# Refining a nanobody against a bacterial cytoplasmic protein

An aspartate in a loop of the target, ringed by hydrogen bonds from the binder, was the most distinctive residue of this site. The target was a bacterial cytoplasmic protein, or possibly one domain of it, and the binder was a nanobody. Every structure, gain and loss described here was a computational estimate, not a measurement.

Target sequence: MLPDYIAAHKSTSNHKNTLEKDSTCGCFHCLKIVHPREITQWISDKTGPALCPFCGIDAVLGESSGYPITQNLLQQMEKYWFH

Starting nanobody: QVQLVESGGGLVQAGGSLRLSCAASGRGVRSYAMGWFRQAPGKEREIVGAISAISGYTYYADSVRGRVTISRDYAQNTVYLQMNSLKPEDTAVYYCAAFEYSGTWSYLTPGNADYWGQGTQVTVSS

This is the structural model for those sequences.
């Protein structure tokens, strides 16, 4: 069984339909927690992935992924995926 | 902050293949959207293709679509440009670039790149 900070990565793309309905998402590149309505750019307008409104990186995870959008999870993902 | 060094350029006959490498030192390549650009003599620097930071989505310019592939090797901290079916018009200096803010593909222009390599010459003879 993979740790959450590894397993959550698959929910960071092809997620536009669910992410737009979420109340909370987070960027695991810049560690900001934001509302999905702040997302204005997508790599694919049909499917995503979302681009973080602050850093522009495709590192956005929404609550519909089934993972809690917490600073701790985002920091663990940041360390694993970017270091 | 990242330092980029391209390699793998050289002389190749038309129809041949070549793989360019962009080795990064410092922060890892997944921290950036990475682009490959080229500049032929007397022309403006133009995008060849790009790869998104995390999801690995790729974009290719129409002039090279179907003939090139961008990939990454995380362990080597390197981005590659595989070029096949090379034509004389592919002759150029090829550059890799890193973007701290990537945006959509239209954002990935030479003026918006934060870090550049020094370039590697590719020459395709007929």

Residues are numbered sequentially along each chain, not by an antibody scheme. The aspartate, the target's Asp58, initially accepted hydrogen bonds from residues 52 to 55 of CDR2, the nanobody's second binding loop. The binder's Tyr57 lay against the target's Ile43 and Pro49, Arg30 in CDR1 reached the target's Trp81, and CDR3 met the target around Gln41, Cys55 and Gly56.

Each round made replacements in the best design so far and was judged against it. Only improvements were carried forward.

## Round 1: Ala33Val/Thr104Asp

In the Ala33Val/Thr104Asp variant, predicted recognition of the target was poorer. In CDR1, Val33 only grazed the target's Ile57. In CDR3, Thr104 had rested against the target's Gln41, but Asp104 hardly reached it, and neighbouring Gly103 lost its backbone hydrogen bond to the target's Gly56. The new charge may have unsettled CDR3, although neither replacement was tested alone.

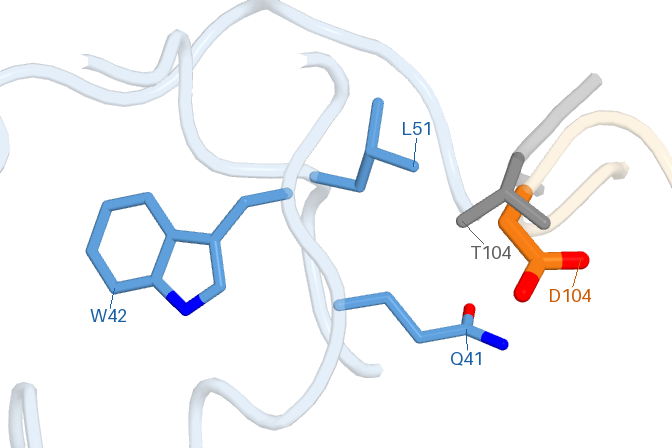
Thr104Asp near the target's Gln41, Trp42 and Leu51, with the old side chain gray, the new one orange and target residues blue. The close-ups each come from a single predicted structure, whose polar contacts are dashed; the description keeps to bonds found in a majority of the models.

## Round 2: Ala33Pro/Ala53Val

Under Ala33Pro/Ala53Val, the modelled interface became stronger, and both replacements were kept. Val53 retained alanine's contact with the target's Ile57 and backbone bond to Asp58, and also reached Phe82. Pro33 made no lasting contact. Elsewhere, the binder's Ser31 and Ile54 gained hydrogen bonds to the target's His29 and His9, respectively, while Tyr101 lost packing. Valine plausibly filled a hydrophobic gap and proline may have stiffened CDR1, but their shares could not be separated.

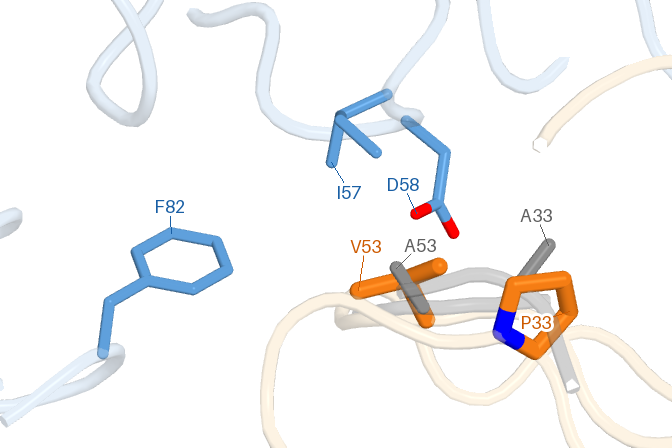
Ala53Val and Ala33Pro, with the target's Ile57, Asp58 and Phe82.

## Round 3: Val53Met/Tyr57Asn

Carrying Val53Met/Tyr57Asn, the binder was predicted to attach far less firmly, and no reliable bound arrangement emerged. Val53 had fitted against the target's Ile57 and Phe82, and Tyr57 had covered its Ile43, Ser44 and Pro49. Methionine may have been too long for the first spot, or asparagine too small and polar for the second.

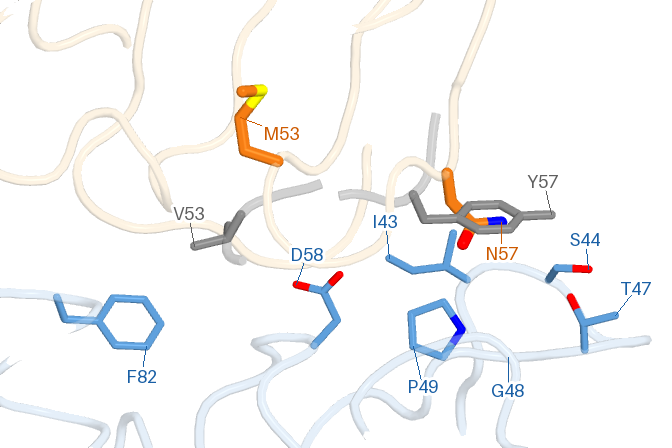
Tyr57Asn and Val53Met, with target residues including Ile43, Pro49, Asp58 and Phe82.

## Round 4: Ser52Leu

The Ser52Leu variant lost predicted affinity. Serine had donated a hydrogen bond to the target's Asp58, whereas leucine pressed against that residue and Ile43. The binder's Tyr57 lost its own contact with Ile43, which suggested that a bulky hydrocarbon here crowded its neighbours while offering the carboxylate nothing.

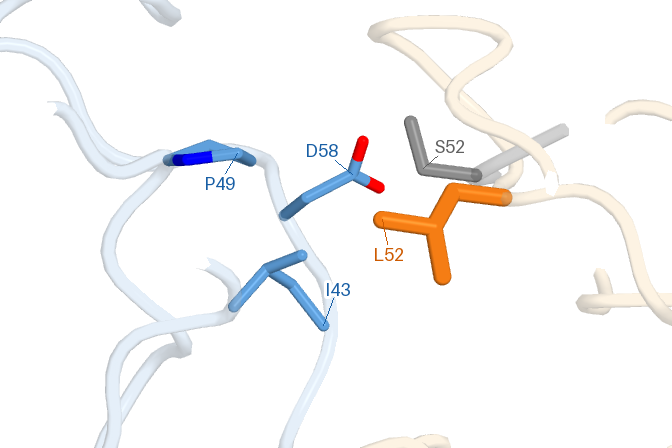
Ser52Leu beside the target's Ile43, Pro49 and Asp58.

## Round 5: Ile54Arg/Tyr57Gly

The Ile54Arg/Tyr57Gly variant's affinity was estimated to be far lower than that of the best design so far, and it could not be placed on the target with confidence. Ile54 had sat among the target's Phe28, Ala59, Trp81 and Phe82, an unpromising home for a long, charged side chain. Glycine at 57 also removed the ring covering the target's Ile43 and Pro49. Either change could have been responsible.

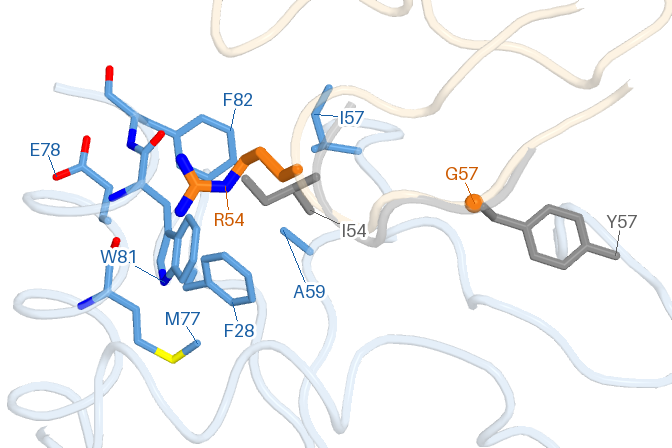
Ile54Arg and Tyr57Gly laid onto the earlier design's pose, with target residues including Phe28, Trp81 and Phe82.

## Round 6: Ser31Met/Ser55Asn

Ser31Met/Ser55Asn weakened predicted binding. Met31 gave up serine's hydrogen bond to the target's His29 and leaned on Trp81, with which the binder's Ile54 lost contact. Asn55 still bonded to the target's Asp58 and added bonds to Thr12, but no longer lay against Pro49. Even with a new salt bridge from the binder's Arg30 to the target's Glu78, the added polar contacts did not produce a better design.

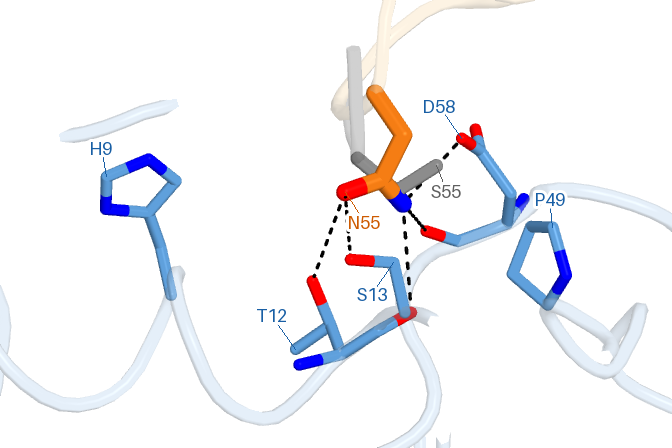
Ser55Asn among the target's His9, Thr12, Ser13, Pro49 and Asp58.

## Round 7: Ser55Arg

In the Ser55Arg variant, predicted recognition was much poorer, with no dependable model of the complex. Arginine might seem a natural partner for the target's Asp58, but serine had already engaged it at close range through both backbone and hydroxyl. The much longer side chain probably could not fit there.

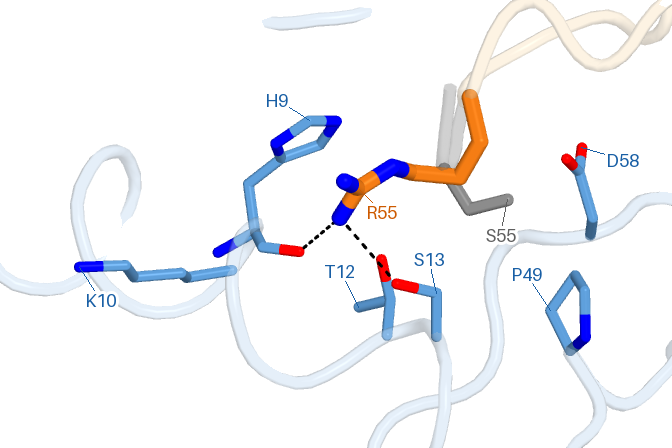
Ser55Arg with the target's His9, Lys10, Thr12, Ser13, Pro49 and Asp58.

## Round 8: Tyr57Lys

Under Tyr57Lys, the computed interface became weaker. Lysine still lay along the target's Ile43 and Pro49 but missed Ser44, and the binder's Ile54 lost contact with the target's Trp81. A flexible, charged chain was probably a poor substitute for a broad ring on this largely nonpolar patch.

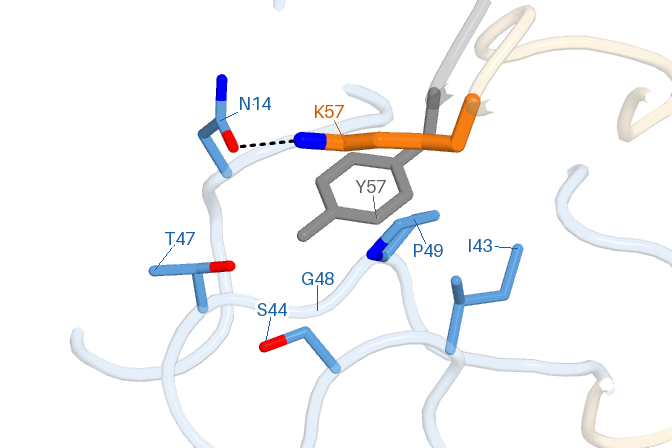
Tyr57Lys with target residues including Ile43, Ser44 and Pro49.

## Round 9: Ile54Gly

Carrying Ile54Gly, the binder was expected to attach more firmly, and this became the best design so far. Glycine gave up all of isoleucine's packing, including that on the target's Phe28, Trp81 and Phe82, yet kept the backbone hydrogen bonds to His9 and Asp58. The binder's Ser55 gained a backbone-to-backbone bond with Asp58, and its Arg30 bonded to the backbone of Trp81, although Val53 and Ser31 lost contacts. Removing the side chain may have relieved strain and let CDR2 settle around the aspartate.

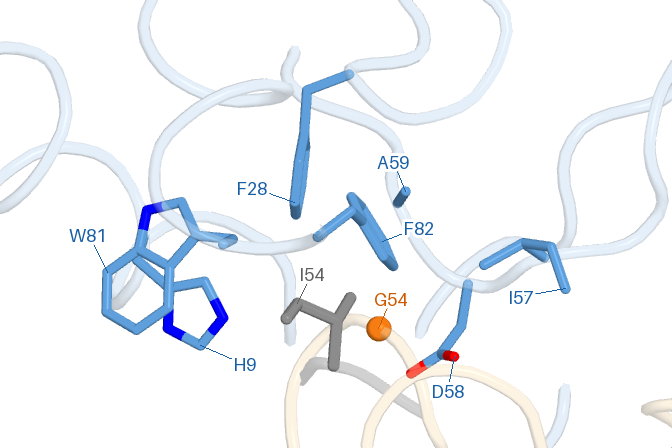
Ile54Gly with target residues including His9, Phe28, Asp58, Trp81 and Phe82.

## Round 10: Arg30Ser/Ser52Gln

The Arg30Ser/Ser52Gln variant suffered a large loss of predicted affinity, and its position on the target was uncertain. Arg30 had bonded to the backbone of the target's Trp81 and lain against Phe82 and His83, a reach that serine could hardly match. Glutamine meanwhile added bulk beside the target's Asp58, where leucine had fared poorly. The pairing left the blame unresolved.

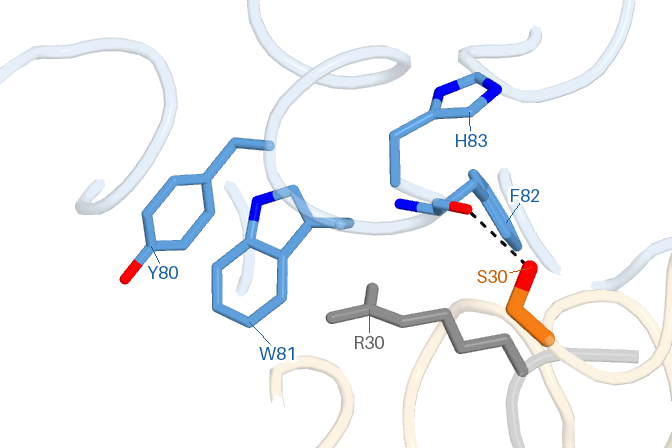
Arg30Ser beside the target's Tyr80, Trp81, Phe82 and His83.

## Round 11: Gly54Ala/Ser55Thr

The Gly54Ala/Ser55Thr variant's affinity was estimated to be far below that of the best design so far. Ala54 regained packing on the target's Phe28, Ala59 and Phe82. Thr55 added contacts with the target's Ser13 and Pro49 and still bonded to Asp58, but the backbone-to-backbone bond was gone. The extra methyl groups may have pushed the loop out of position, though the contacts alone did not explain so large a drop.

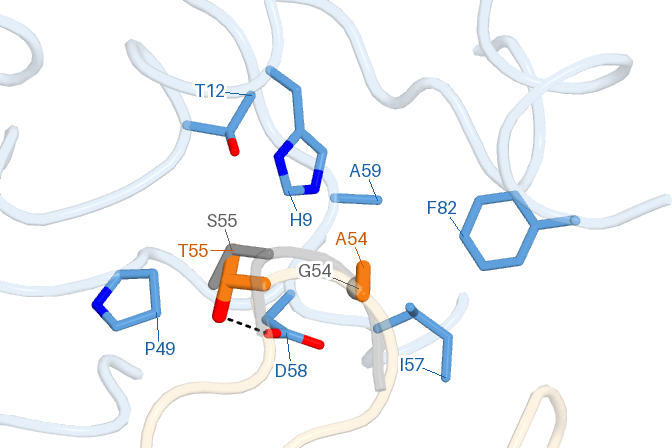
Ser55Thr and Gly54Ala, with target residues including Thr12, Pro49, Asp58 and Phe82.

## Round 12: Ser55Asn

Ser55Asn, now tried alone, weakened predicted binding. Asparagine again formed hydrogen bonds with the target's Thr12 and Asp58, but lost serine's backbone-to-backbone bond with the latter. The binder's Arg30 and framework residue Tyr74 both let go of the target's Trp81. The larger side chain seemed to gain its local bonds at the cost of the overall fit.

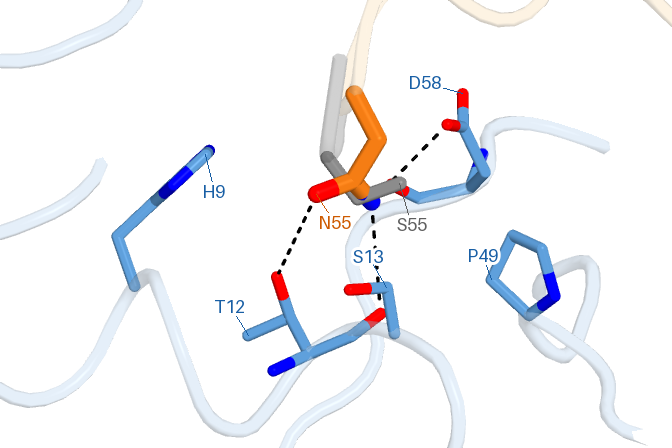
Ser55Asn with the target's His9, Thr12, Ser13, Pro49 and Asp58.

## Round 13: Ser55Ala

In the Ser55Ala variant, modelled recognition was poorer. Alanine preserved the backbone bonds to the target's Asp58 and touched Thr12 and Pro49, but had no hydroxyl to offer the carboxylate. The binder's Arg30 also lost its bond to the target's Trp81. Small size was apparently not enough at position 55, and the hydroxyl probably mattered too.

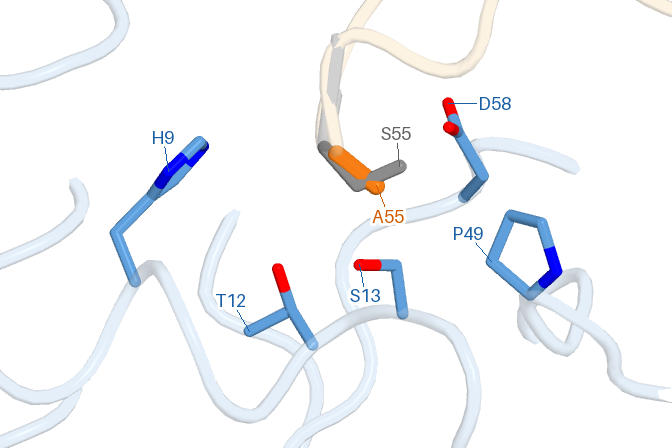
Ser55Ala with the target's His9, Thr12, Ser13, Pro49 and Asp58.

## Round 14: Ser52Lys/Ser102Asp

Under Ser52Lys/Ser102Asp, the predicted interface became far weaker, and no convincing complex was found. Lysine replaced the short serine that had bonded to the target's Asp58, and may have been too large despite its complementary charge. In CDR3, Ser102 had only brushed the target's Leu51, Gly56 and Ile57, which offered no positive charge to pair with an aspartate. Both changes may have contributed.

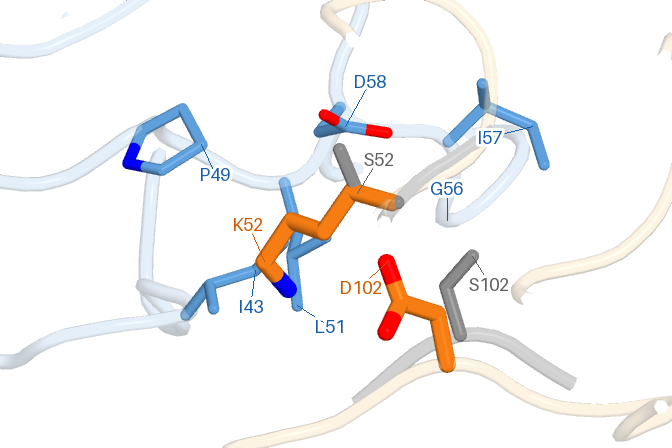
Ser102Asp and Ser52Lys laid onto the earlier design's pose, with target residues including Ile43, Leu51, Ile57 and Asp58.

## Round 15: Ser31Ala

Carrying Ser31Ala, the binder was predicted to attach more firmly, and the replacement was kept. Ser31 in CDR1 no longer had a stable contact with the target, and alanine made none either. The contacts did not explain the gain, which may have come from a subtle effect on loop shape.

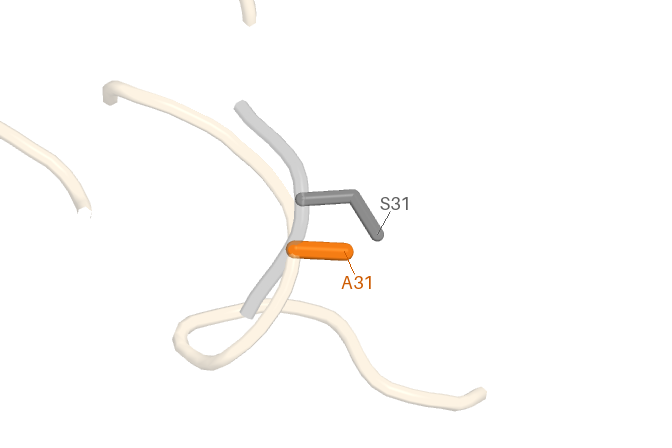
Ser31Ala, with no target residue close enough to be drawn.

## Round 16: Ser52Gly

The Ser52Gly variant lost predicted affinity. Glycine could not supply serine's side-chain bond to the target's Asp58 and scarcely touched it. Although the binder's Val53 and Ser55 gained contacts, its Arg27 and Arg30 lost hydrogen bonds to the target's backbone from Tyr80 to Phe82. A looser CDR2 may have shifted how the whole nanobody sat.

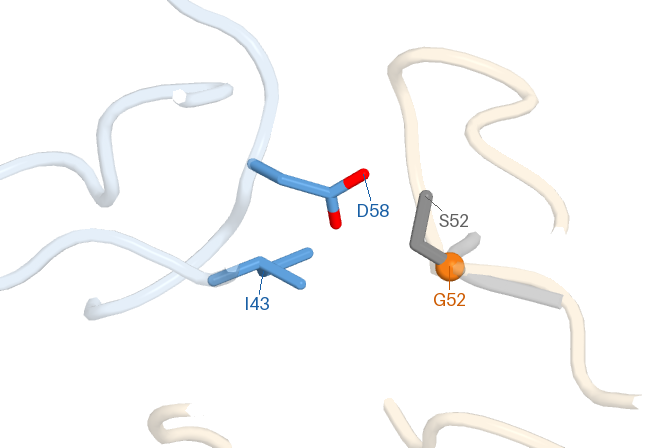
Ser52Gly beside the target's Ile43 and Asp58.

## Round 17: Ser52Ala/Val53Ala

The Ser52Ala/Val53Ala variant's affinity was estimated to be lower than that of the best design so far. Ala52 dropped the hydrogen bond to the target's Asp58. Ala53 gained a backbone bond to that residue but lost valine's packing on the target's Ile57. The binder's Arg27 and Arg30 also lost bonds to the target's Phe82 and Trp81, respectively. This round alone could not show which replacement cost more.

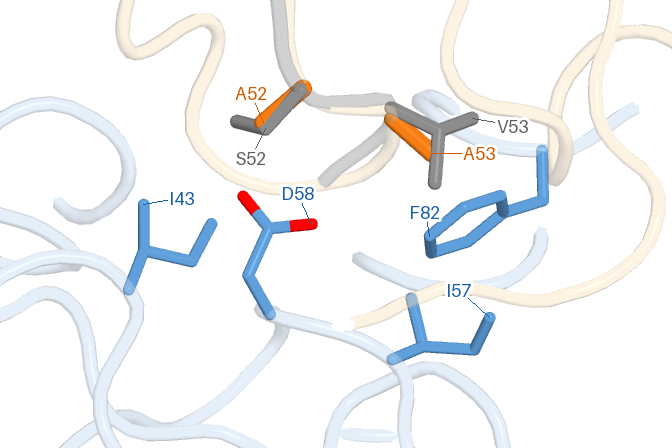
Val53Ala and Ser52Ala, with the target's Ile43, Ile57, Asp58 and Phe82.

## Round 18: Ser52Ala/Phe99Arg

Ser52Ala/Phe99Arg strengthened predicted binding, and both replacements were kept. Ala52 again made only glancing contact with the target's Ile43 and Asp58, and position 99 in CDR3 had no consistent contact before or after. However, the binder's Tyr101 now bonded to the backbone of the target's Cys55 and rested on Cys55 and Ile57, while Trp105 lost a backbone bond to the target's Ile43.

Arg99 may have reshaped CDR3, but it was never tested alone. The hydrogen bond from Ser52 was dispensable in this combination, which cast suspicion on Val53Ala in the previous round.

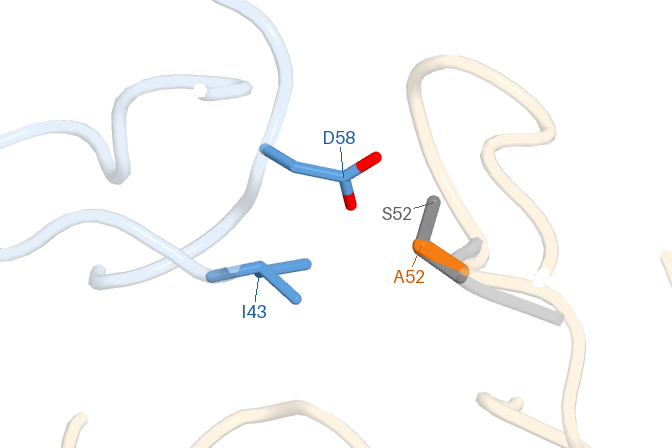
Ser52Ala beside the target's Ile43 and Asp58.

## Round 19: Val53Leu/Gly56Ser

In the Val53Leu/Gly56Ser variant, predicted recognition was much poorer. Leu53 kept contact with the target's Ile57 and added packing on Phe82 and a backbone bond to Asp58. Ser56, like the glycine before it, only skimmed the target's His9 and Asp58. The binder's Arg27 and Arg30 lost their hold on Phe82, and Tyr101 traded its bond to the target's Cys55 for one to His29. Leucine may have displaced the binder, or the CDR2 turn may have needed glycine's freedom.

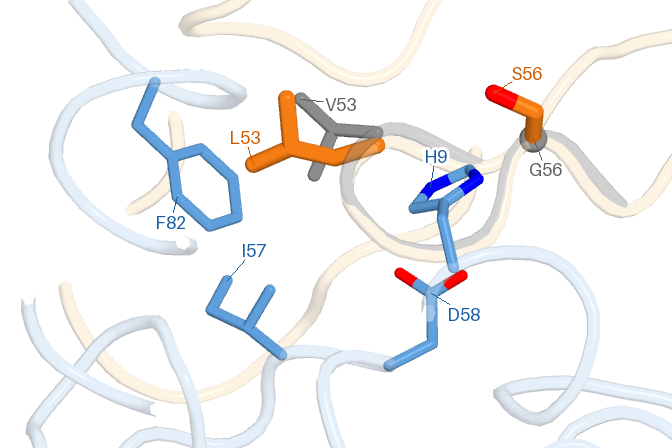
Val53Leu and Gly56Ser, with the target's His9, Ile57, Asp58 and Phe82.

## The best design and what the target wants

The best design came from round 18 and carried Ser31Ala/Ala33Pro/Ser52Ala/Ala53Val/Ile54Gly/Phe99Arg. Its interface was modelled with confidence, and it was predicted to bind far better than the starting nanobody.

Final nanobody: QVQLVESGGGLVQAGGSLRLSCAASGRGVRAYPMGWFRQAPGKEREIVGAIAVGSGYTYYADSVRGRVTISRDYAQNTVYLQMNSLKPEDTAVYYCAAREYSGTWSYLTPGNADYWGQGTQVTVSS

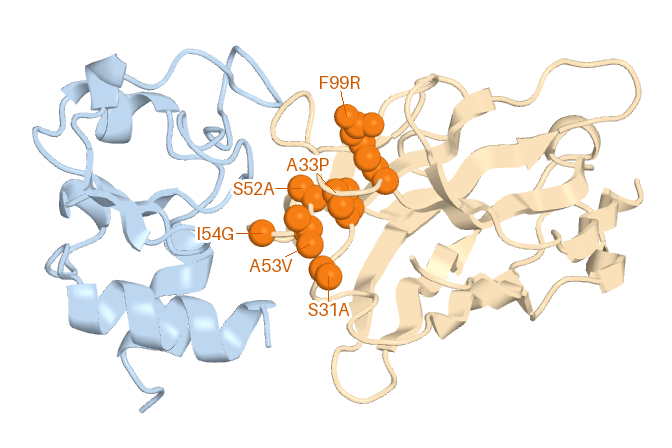
The whole final complex, with the target pale blue, the binder pale orange and the side chains that differ from the start as orange spheres.

Above all, the predictions favored a compact CDR2 around the target's Asp58. Glycine at 54 presented its backbone to the target's His9 and Asp58, and serine at 55 outperformed both smaller and larger alternatives. Position 52 suited a small side chain, serine or alanine, while 53 appeared to suit valine against the target's Ile57. Glycine remained at 56, although it was never varied alone.

Around this core, the favored design used aromatic rings on nonpolar surface: Tyr57, Tyr59 and Tyr107 on the target's Ile43, Tyr101 on its Cys55 and Ile57, and Tyr74 on its Trp81. The binder's Arg27 and Arg30 bonded to the target's backbone from Tyr80 to Phe82. Of these positions, only 57 was varied alone, and tyrosine did better than lysine. Ala31, Pro33 and Arg99 lay outside the lasting contacts, so any benefit from them was presumably indirect.

The predictions argued against bulk at binder positions 52, 54 and 55, side chains longer than valine at 53, and loss of the ring at 57. They also gave no support to pairing the target's Asp58 with a nearby lysine or arginine. At this site, they favored a close backbone fit over added side-chain contacts.